Target, a metallopeptidase family protein from Candidatus Paracaedibacteraceae: MTGKKTKLRVVGGRNTMAEMPDLADLYTLAYKTLSSLPEKFKPFVKNLLVRIENFADDDTIKNLRLNDKYDLLGLYRGVPLPLKATPNSSNLPDIIYLYRCPLIKYASENSEKIEEIVHHVMIHEIGHHFGYSDNDTDWINCFEDGGRNRD

Starting design, a 67-residue minibinder: NSARKYLMRFFAYAYKAYAPDDKKMKELYEKMKRLFENGEDEEELEETMEEFIDLIVEFIEEKMRKQ

In silico complex, binder last:
């Protein structure tokens, strides 16, 4: 019987932040990414909201045709900047969703710091807000280097 | 540092979305990438980034006006 002490989790222990960040930790990391943008870009994101949830809801997973709720780390819901000048531009908020449990699982499985994963996902979703398409992923890999070989 | 890496990734997204066919922007983007990867000449990198930022904002604003 080797598991008796494993049930004595330290409640509120910040030592597990890299493995088990709470929602406030993720909000802090997400807004740190937004704050890192050059000043001339900040007017473009001043109304961009961030929501943190443990998982995307079942309708979102179904509508995206995903088989596993752990596959969705983040999601942009809004009208990208290039489209806001159209007559049909919505007054609905632009929101970046981050999904806590998928992010934690991804960081653990890839032996990566949660901070790095959150900033990566945030930059990707901010890219969607600026009009980036997922079809353009091939040349962006030159900065990612399969994850962070430079580090 | 990590903040610079994320900023360069964001610049790649902006370049691709707004100015992929502009020769000056391609030249600036490629120069930024080279300077960042080499880790030398921090002053030239900062100057190149500032020029890229000034121009890419114009492309973003123009695209928003024409939509």
């Amino acid at each position: 019987m080797t598991g008796k002490k494993t049930k004595l989790r330290v409640v509120g222990g910040r030592n597990t932040m890299a493995e088990m960040p709470d929602l406030a930790d993720l909000y802090t990391l997400a807004y740190k990414t937004l704050s890192s943008l050059p000043e001339k870009f900040k007017p473009f994101v001043k109304n961009l909201l961030v929501r943190i949830e443990n998982f995307a809801d079942d309708d979102t997973i179904k509508n995206l045709r995903l088989n596993d709720k752990y596959d969705l780390l983040g999601l942009y819901r809004g009208v990208p900047l290039p489209l806001k000048a159209t007559p049909n531009s919505s007054n609905l908020p632009d929101i970046i969703y981050l999904y806590r449990c998928p992010l934690i699982k991804y960081a653990s499985e890839n032996s990566e710091k949660i901070e790095e994963i959150v900033h990566h996902v945030m930059i990707h979703e901010i890219g969607h807000h600026f009009g980036y398409s997922d079809n353009d992923t091939d040349w962006i890999n030159c900065f990612e280097d399969g994850g962070r070989n430079r580090d | 540092n990590s903040a610079r890496k994320y900023l360069m990734r964001f610049f790649a997204y902006a370049y691709k979305a707004y100015a992929p066919d502009d020769k000056k922007m391609k030249e600036l983007y490629e120069k930024m990438k080279r300077l960042f990867e080499n880790g030398e000449d921090e002053e030239e990198l900062e100057e190149t980034m500032e020029e890229f930022i000034d121009l890419i904002v114009e492309f973003i604003e123009e695209k928003m006006r024409k939509q």

The binder met the target through its first and third helices. The site combined a hydrophobic patch (P38, F41, F44, I126, F130), a partly polar helical face (E116, H119, H120, I123) and loop residues around Y132. All structures and binding outcomes here were computed, and none was tested experimentally. Edits refer to the binder, and each variant was compared with the working design, the best one up to that point.

The first variant combined A17M in helix 1 with I60Q in helix 3. A17 had grazed target F130, G131 and Y132, while I60 had rested against F41, F44 and F130. According to the structural model, the pair greatly decreased binding, and it was dropped. The binder could no longer be placed reliably. A polar amide among three target phenylalanines was plausibly costly, though the longer methionine may also have contributed.

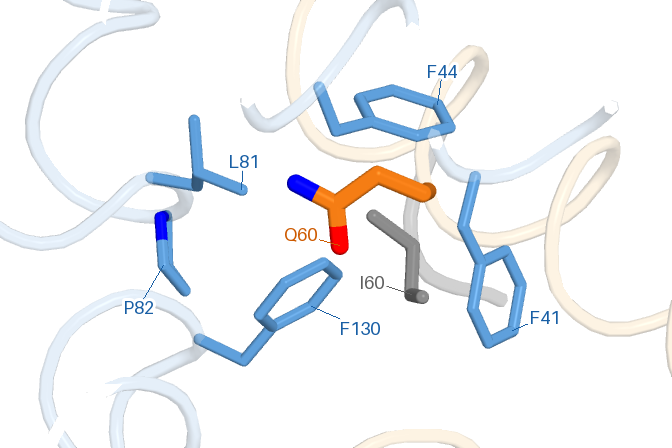
I60Q beside target F41, F44 and F130, with the old side chain in gray, the new one in orange and target residues in blue. Each close-up shows one of several predicted models, with close polar atoms joined by dashes; the discussion ignores those that don't recur across predictions.

K5H and I53Y came next. K5, in helix 1, had no consistent partner, and I53, in helix 3, touched target P38, K40 and F41. Computed against the working design, the outcome was strongly negative for binding, and neither edit was kept. H5 also lacked a partner, Y53 retained only P38 and F41, and binder R9 lost its hydrogen bond to target H120. The bulky ring may have disturbed the fit, but its effect was not isolated.

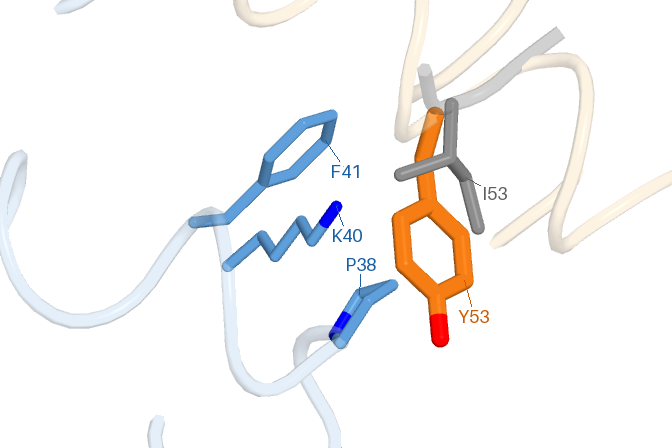
I53Y with target P38, K40 and F41.

Y6N and R9S changed two helix 1 residues. Y6 had hydrogen-bonded to target E116 and touched H119, H120 and I123; R9 had a hydrogen bond to H120 and a salt bridge with E144. Given these edits, the model expected essentially unaltered binding, so the working design stood. N6 still reached H119 and I123, while S9 only brushed the target. The lost polar bonds apparently added little, perhaps because water competes for such groups.

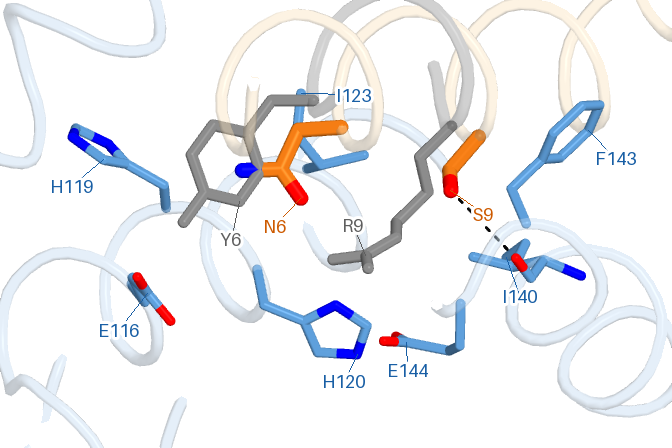
Y6N and R9S with target E116, H119, H120, I123 and E144.

Y6T alone replaced the same tyrosine, the partner of target E116, H119, H120 and I123. Following this edit, the predicted complex was about equally stable, and it was not retained. T6 touched H120 and I123, while binder F10 gained target G127 and lost L37. Position 6 again appeared not to need an aromatic ring.

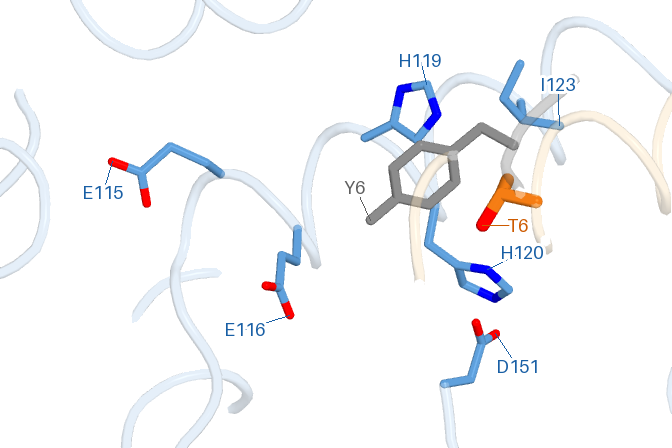
Y6T with target E116, H119, H120 and I123.

A3E was paired with Y13M, both in helix 1. A3 had made no lasting contact, whereas Y13 had touched target I123, H124, Y132 and I140 and hydrogen-bonded to H124. In the structural model, the pair increased binding, and this variant became the working design. E3 reached target S36, and M13 lay against I123 and Y132. A flexible, nonpolar side chain may have suited that surface without needing a hydrogen-bond partner, but the gain could not be assigned to either edit.

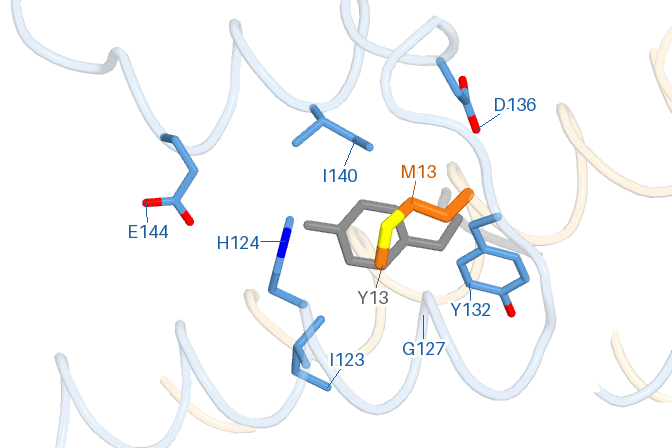
Y13M with target I123, H124, Y132 and I140.

F10I altered a helix 1 residue that sat among target F41, I123, I126 and F130. The computed outcome was negative for binding, and F10 was kept. I10 touched L37, F41 and I123 but missed I126 and F130, and the binder shifted on the target. Isoleucine, although hydrophobic, was probably too short to fill the space occupied by the ring.

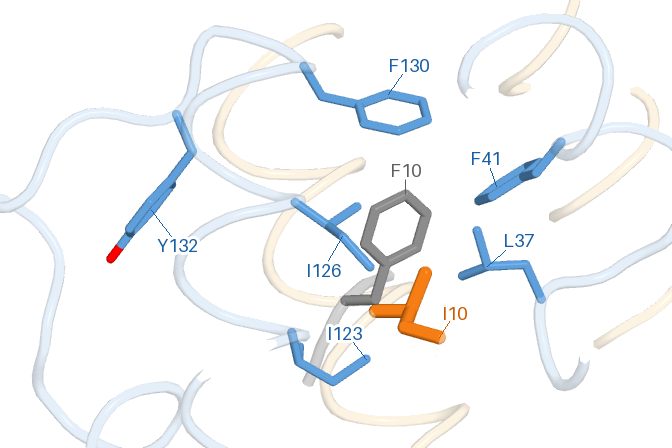
F10I with target L37, F41, I123, I126 and F130.

A17P replaced the alanine, which now contacted target Y132. Given this edit, the model expected diminished binding, and it was discarded. P17 touched G131 instead, and binder L7 and I60 lost target L37 and F41, respectively. Proline lacks a backbone amide hydrogen and may have distorted this part of helix 1.

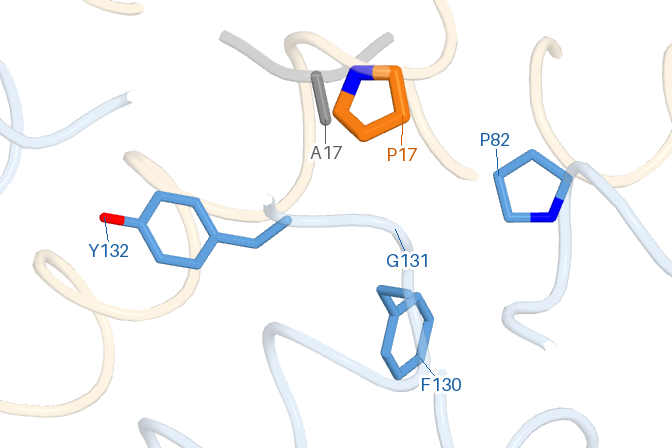
A17P with target F130, G131 and Y132.

F11W enlarged the helix 1 ring lying against target P38 and F41. The modelled complex became less stable, so the working design was unchanged. W11 kept both partners. Some contacts appeared elsewhere, but binder E3, Y6 and L7 lost interactions with target S36, the E116 backbone and L37, respectively. The larger indole may have nudged the start of the helix away.

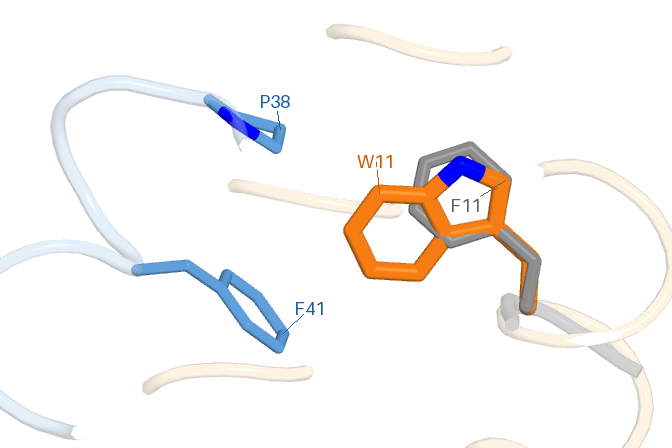
F11W with target P38 and F41.

L7Y and Y18A were made together in helix 1. L7 had touched target L37 and P38; Y18 had rested against P82 and F130 and hydrogen-bonded to the F130 backbone. According to the model, the pair sharply decreased binding, and both edits were dropped. Y7 traded its nonpolar contacts for a hydrogen bond to the target S36 backbone, and A18 had no stable partner. Either loss could have loosened the helix.

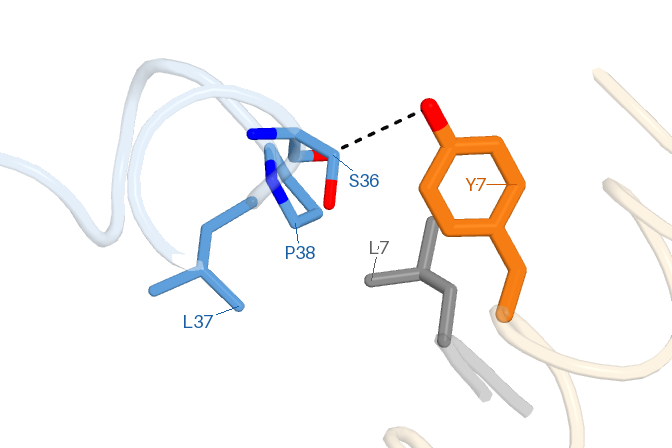
L7Y with target S36, L37 and P38.

Y6E put an acidic residue in place of the tyrosine that bonded to target E116 and touched H119, H120 and I123. Computed against the working design, the outcome was positive for binding, and the edit was carried forward. E6 contacted H119 and H120 and formed a hydrogen bond to H120. A carboxylate is a good partner for histidine, which may explain a gain not seen with the shorter, neutral asparagine or threonine. Binder E3 lost its contact with target S36, suggesting that this contact was dispensable.

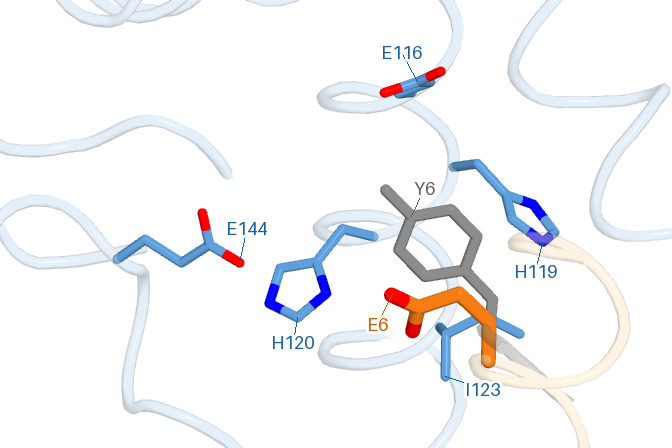
Y6E with target E116, H119, H120 and I123.

A17V added two methyl groups to the alanine facing target Y132. Given this edit, the model expected improved binding, and it joined the working design. V17 touched both G131 and Y132. Binder R9 also gained a hydrogen bond to the target H120 backbone, while F10 and M13 picked up L37 and I123, respectively. Valine probably filled a small gap beside the target loop, without the length of methionine or the backbone constraint of proline.

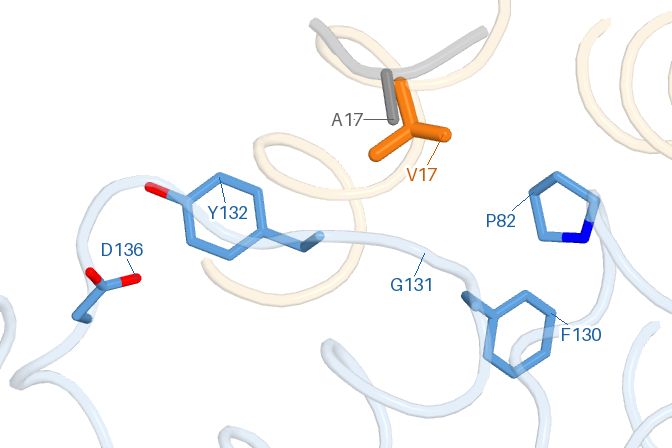
A17V with target F130, G131 and Y132.

M13F was combined with I53T. M13 had contacted target I123, G127 and Y132, and I53 had contacted P38, K40 and F41. The predicted complex was about as stable as before, and the pair was not adopted. F13 kept all of the methionine's partners, whereas T53 reached only F41. Both positions seemed to have some latitude, with 53 perhaps accepting shrinkage more readily than bulk, although opposing effects could have cancelled.

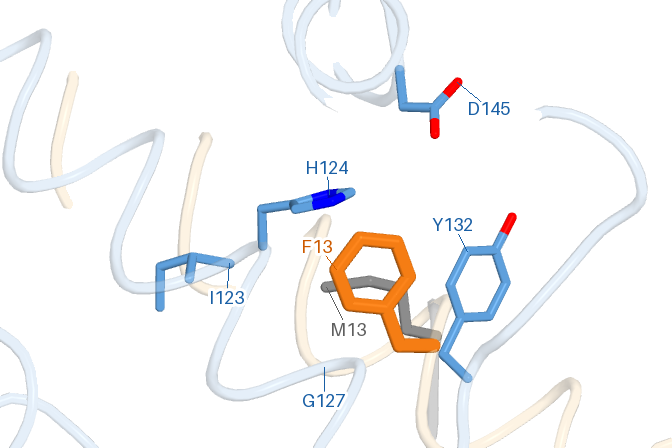
M13F with target I123, G127 and Y132.

Y18W exchanged the aromatic residue that touched target P82 and F130 and bonded to the F130 backbone. In the structural model, binding was largely unaffected, and Y18 stayed. W18 lay against L81 and P82 and preserved the backbone hydrogen bond. Tryptophan likely substituted because it too offers a broad ring carrying a hydrogen-bond donor.

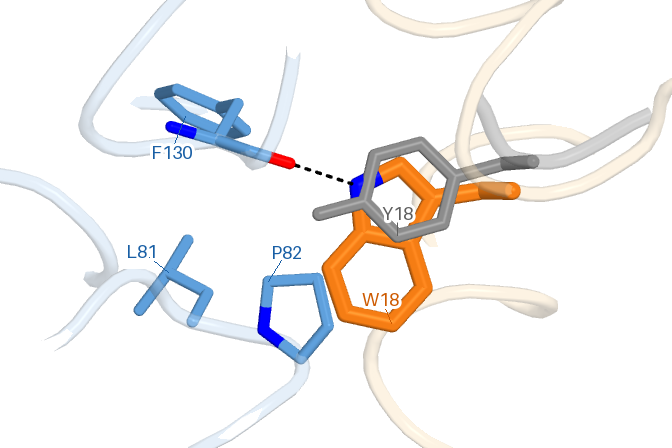
Y18W with target L81, P82 and F130.

K16H changed a helix 1 lysine that only skimmed target Y132. The computed outcome was flat for binding, and the edit was set aside. H16 made a contact with target W139, which apparently lay too far toward the edge of the site to matter much.

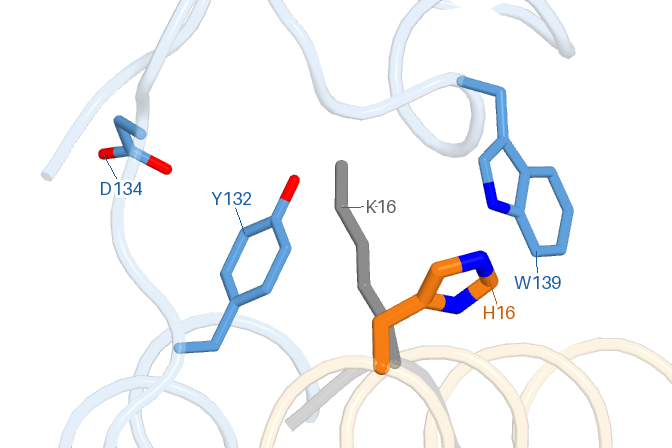
K16H with target Y132 and W139.

K5R and R9I followed. K5 had just reached target G146, while R9 had touched H120 and I123 and hydrogen-bonded to both the side chain and backbone of H120. With these edits, the model expected much the same binding, and neither was kept. R5 and I9 both contacted target F143. This may have offset the lost bonds, although the earlier variant containing R9S had also suggested that the arginine was replaceable.

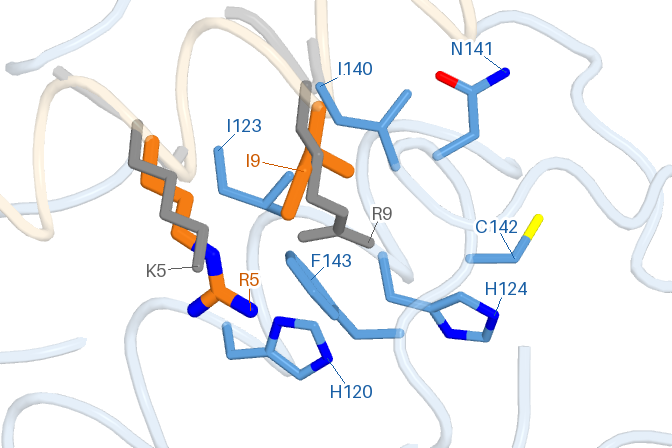
K5R and R9I with target H120, I123 and F143.

Y18V removed the ring that rested on target P82 and F130, along with the hydroxyl group available to the F130 backbone. The modelled complex was far less stable, and the edit was rejected. V18 made no lasting contact, and binder F10 and I60 lost target L37 and F41, respectively. Together with the alanine and tryptophan variants, this implied that position 18 needed aromatic reach, a hydrogen-bond donor or both.

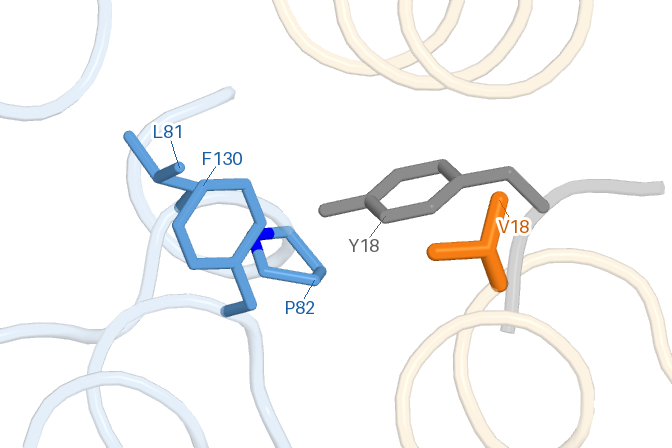
Y18V with target L81, P82 and F130.

I56R introduced a charge at a helix 3 position that touched target F41. According to the structural model, it greatly decreased binding, and I56 was retained. No dependable arrangement of the complex emerged, leaving no new contacts to examine. A long, charged side chain was probably hard to accommodate against the hydrophobic patch, and it may also have disturbed the binder's own packing.

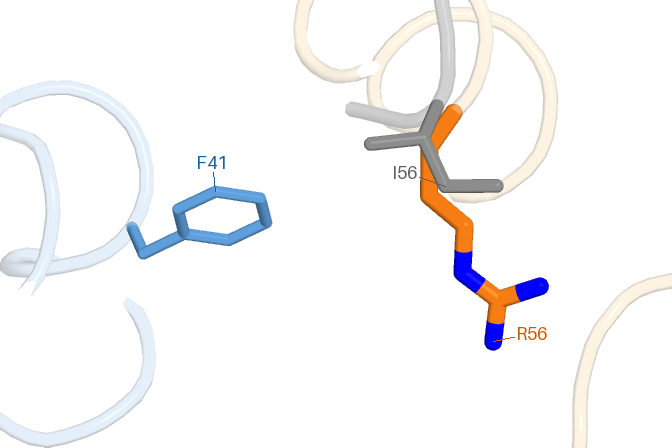
I56R beside target F41, with the variant superimposed on the earlier design's pose.

The best design overall carried A3E, Y6E, Y13M and A17V. It had a confidently modelled interface and was predicted to bind far better than the starting design.

Final design: NSERKELMRFFAMAYKVYAPDDKKMKELYEKMKRLFENGEDEEELEETMEEFIDLIVEFIEEKMRKQ

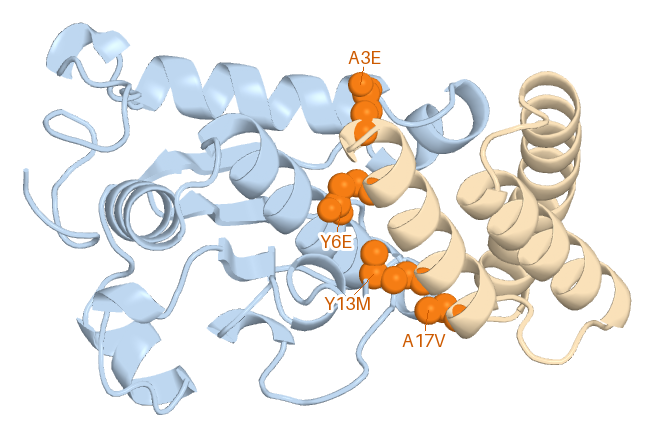
The whole final complex, with the target in pale blue, the binder in pale orange and side chains that differ from the start as orange spheres.

For this target, the predictions favored a closely fitted hydrophobic center. Binder F10 reached target I126 and F130, F11 covered P38 and F41, and I56 and I60 lined the patch around F41, supported by L7, I53, V57 and M64. Position 18 called for an aromatic hydrogen-bond donor, tyrosine or tryptophan, facing target P82 and the F130 backbone. Around this center, the model preferred valine at 17 against the target's G131 and Y132, accepted methionine or phenylalanine at 13, and favored glutamate at 6 beside target H120. Positions 5, 9 and 16 appeared more permissive.

The predictions argued against shrinking 10 or 18, enlarging 11, and placing proline at 17 or a charge at 56. Evidence from paired edits also cautioned, less firmly, against a polar residue at 60, a long one at 17, and tyrosine at 7 or 53.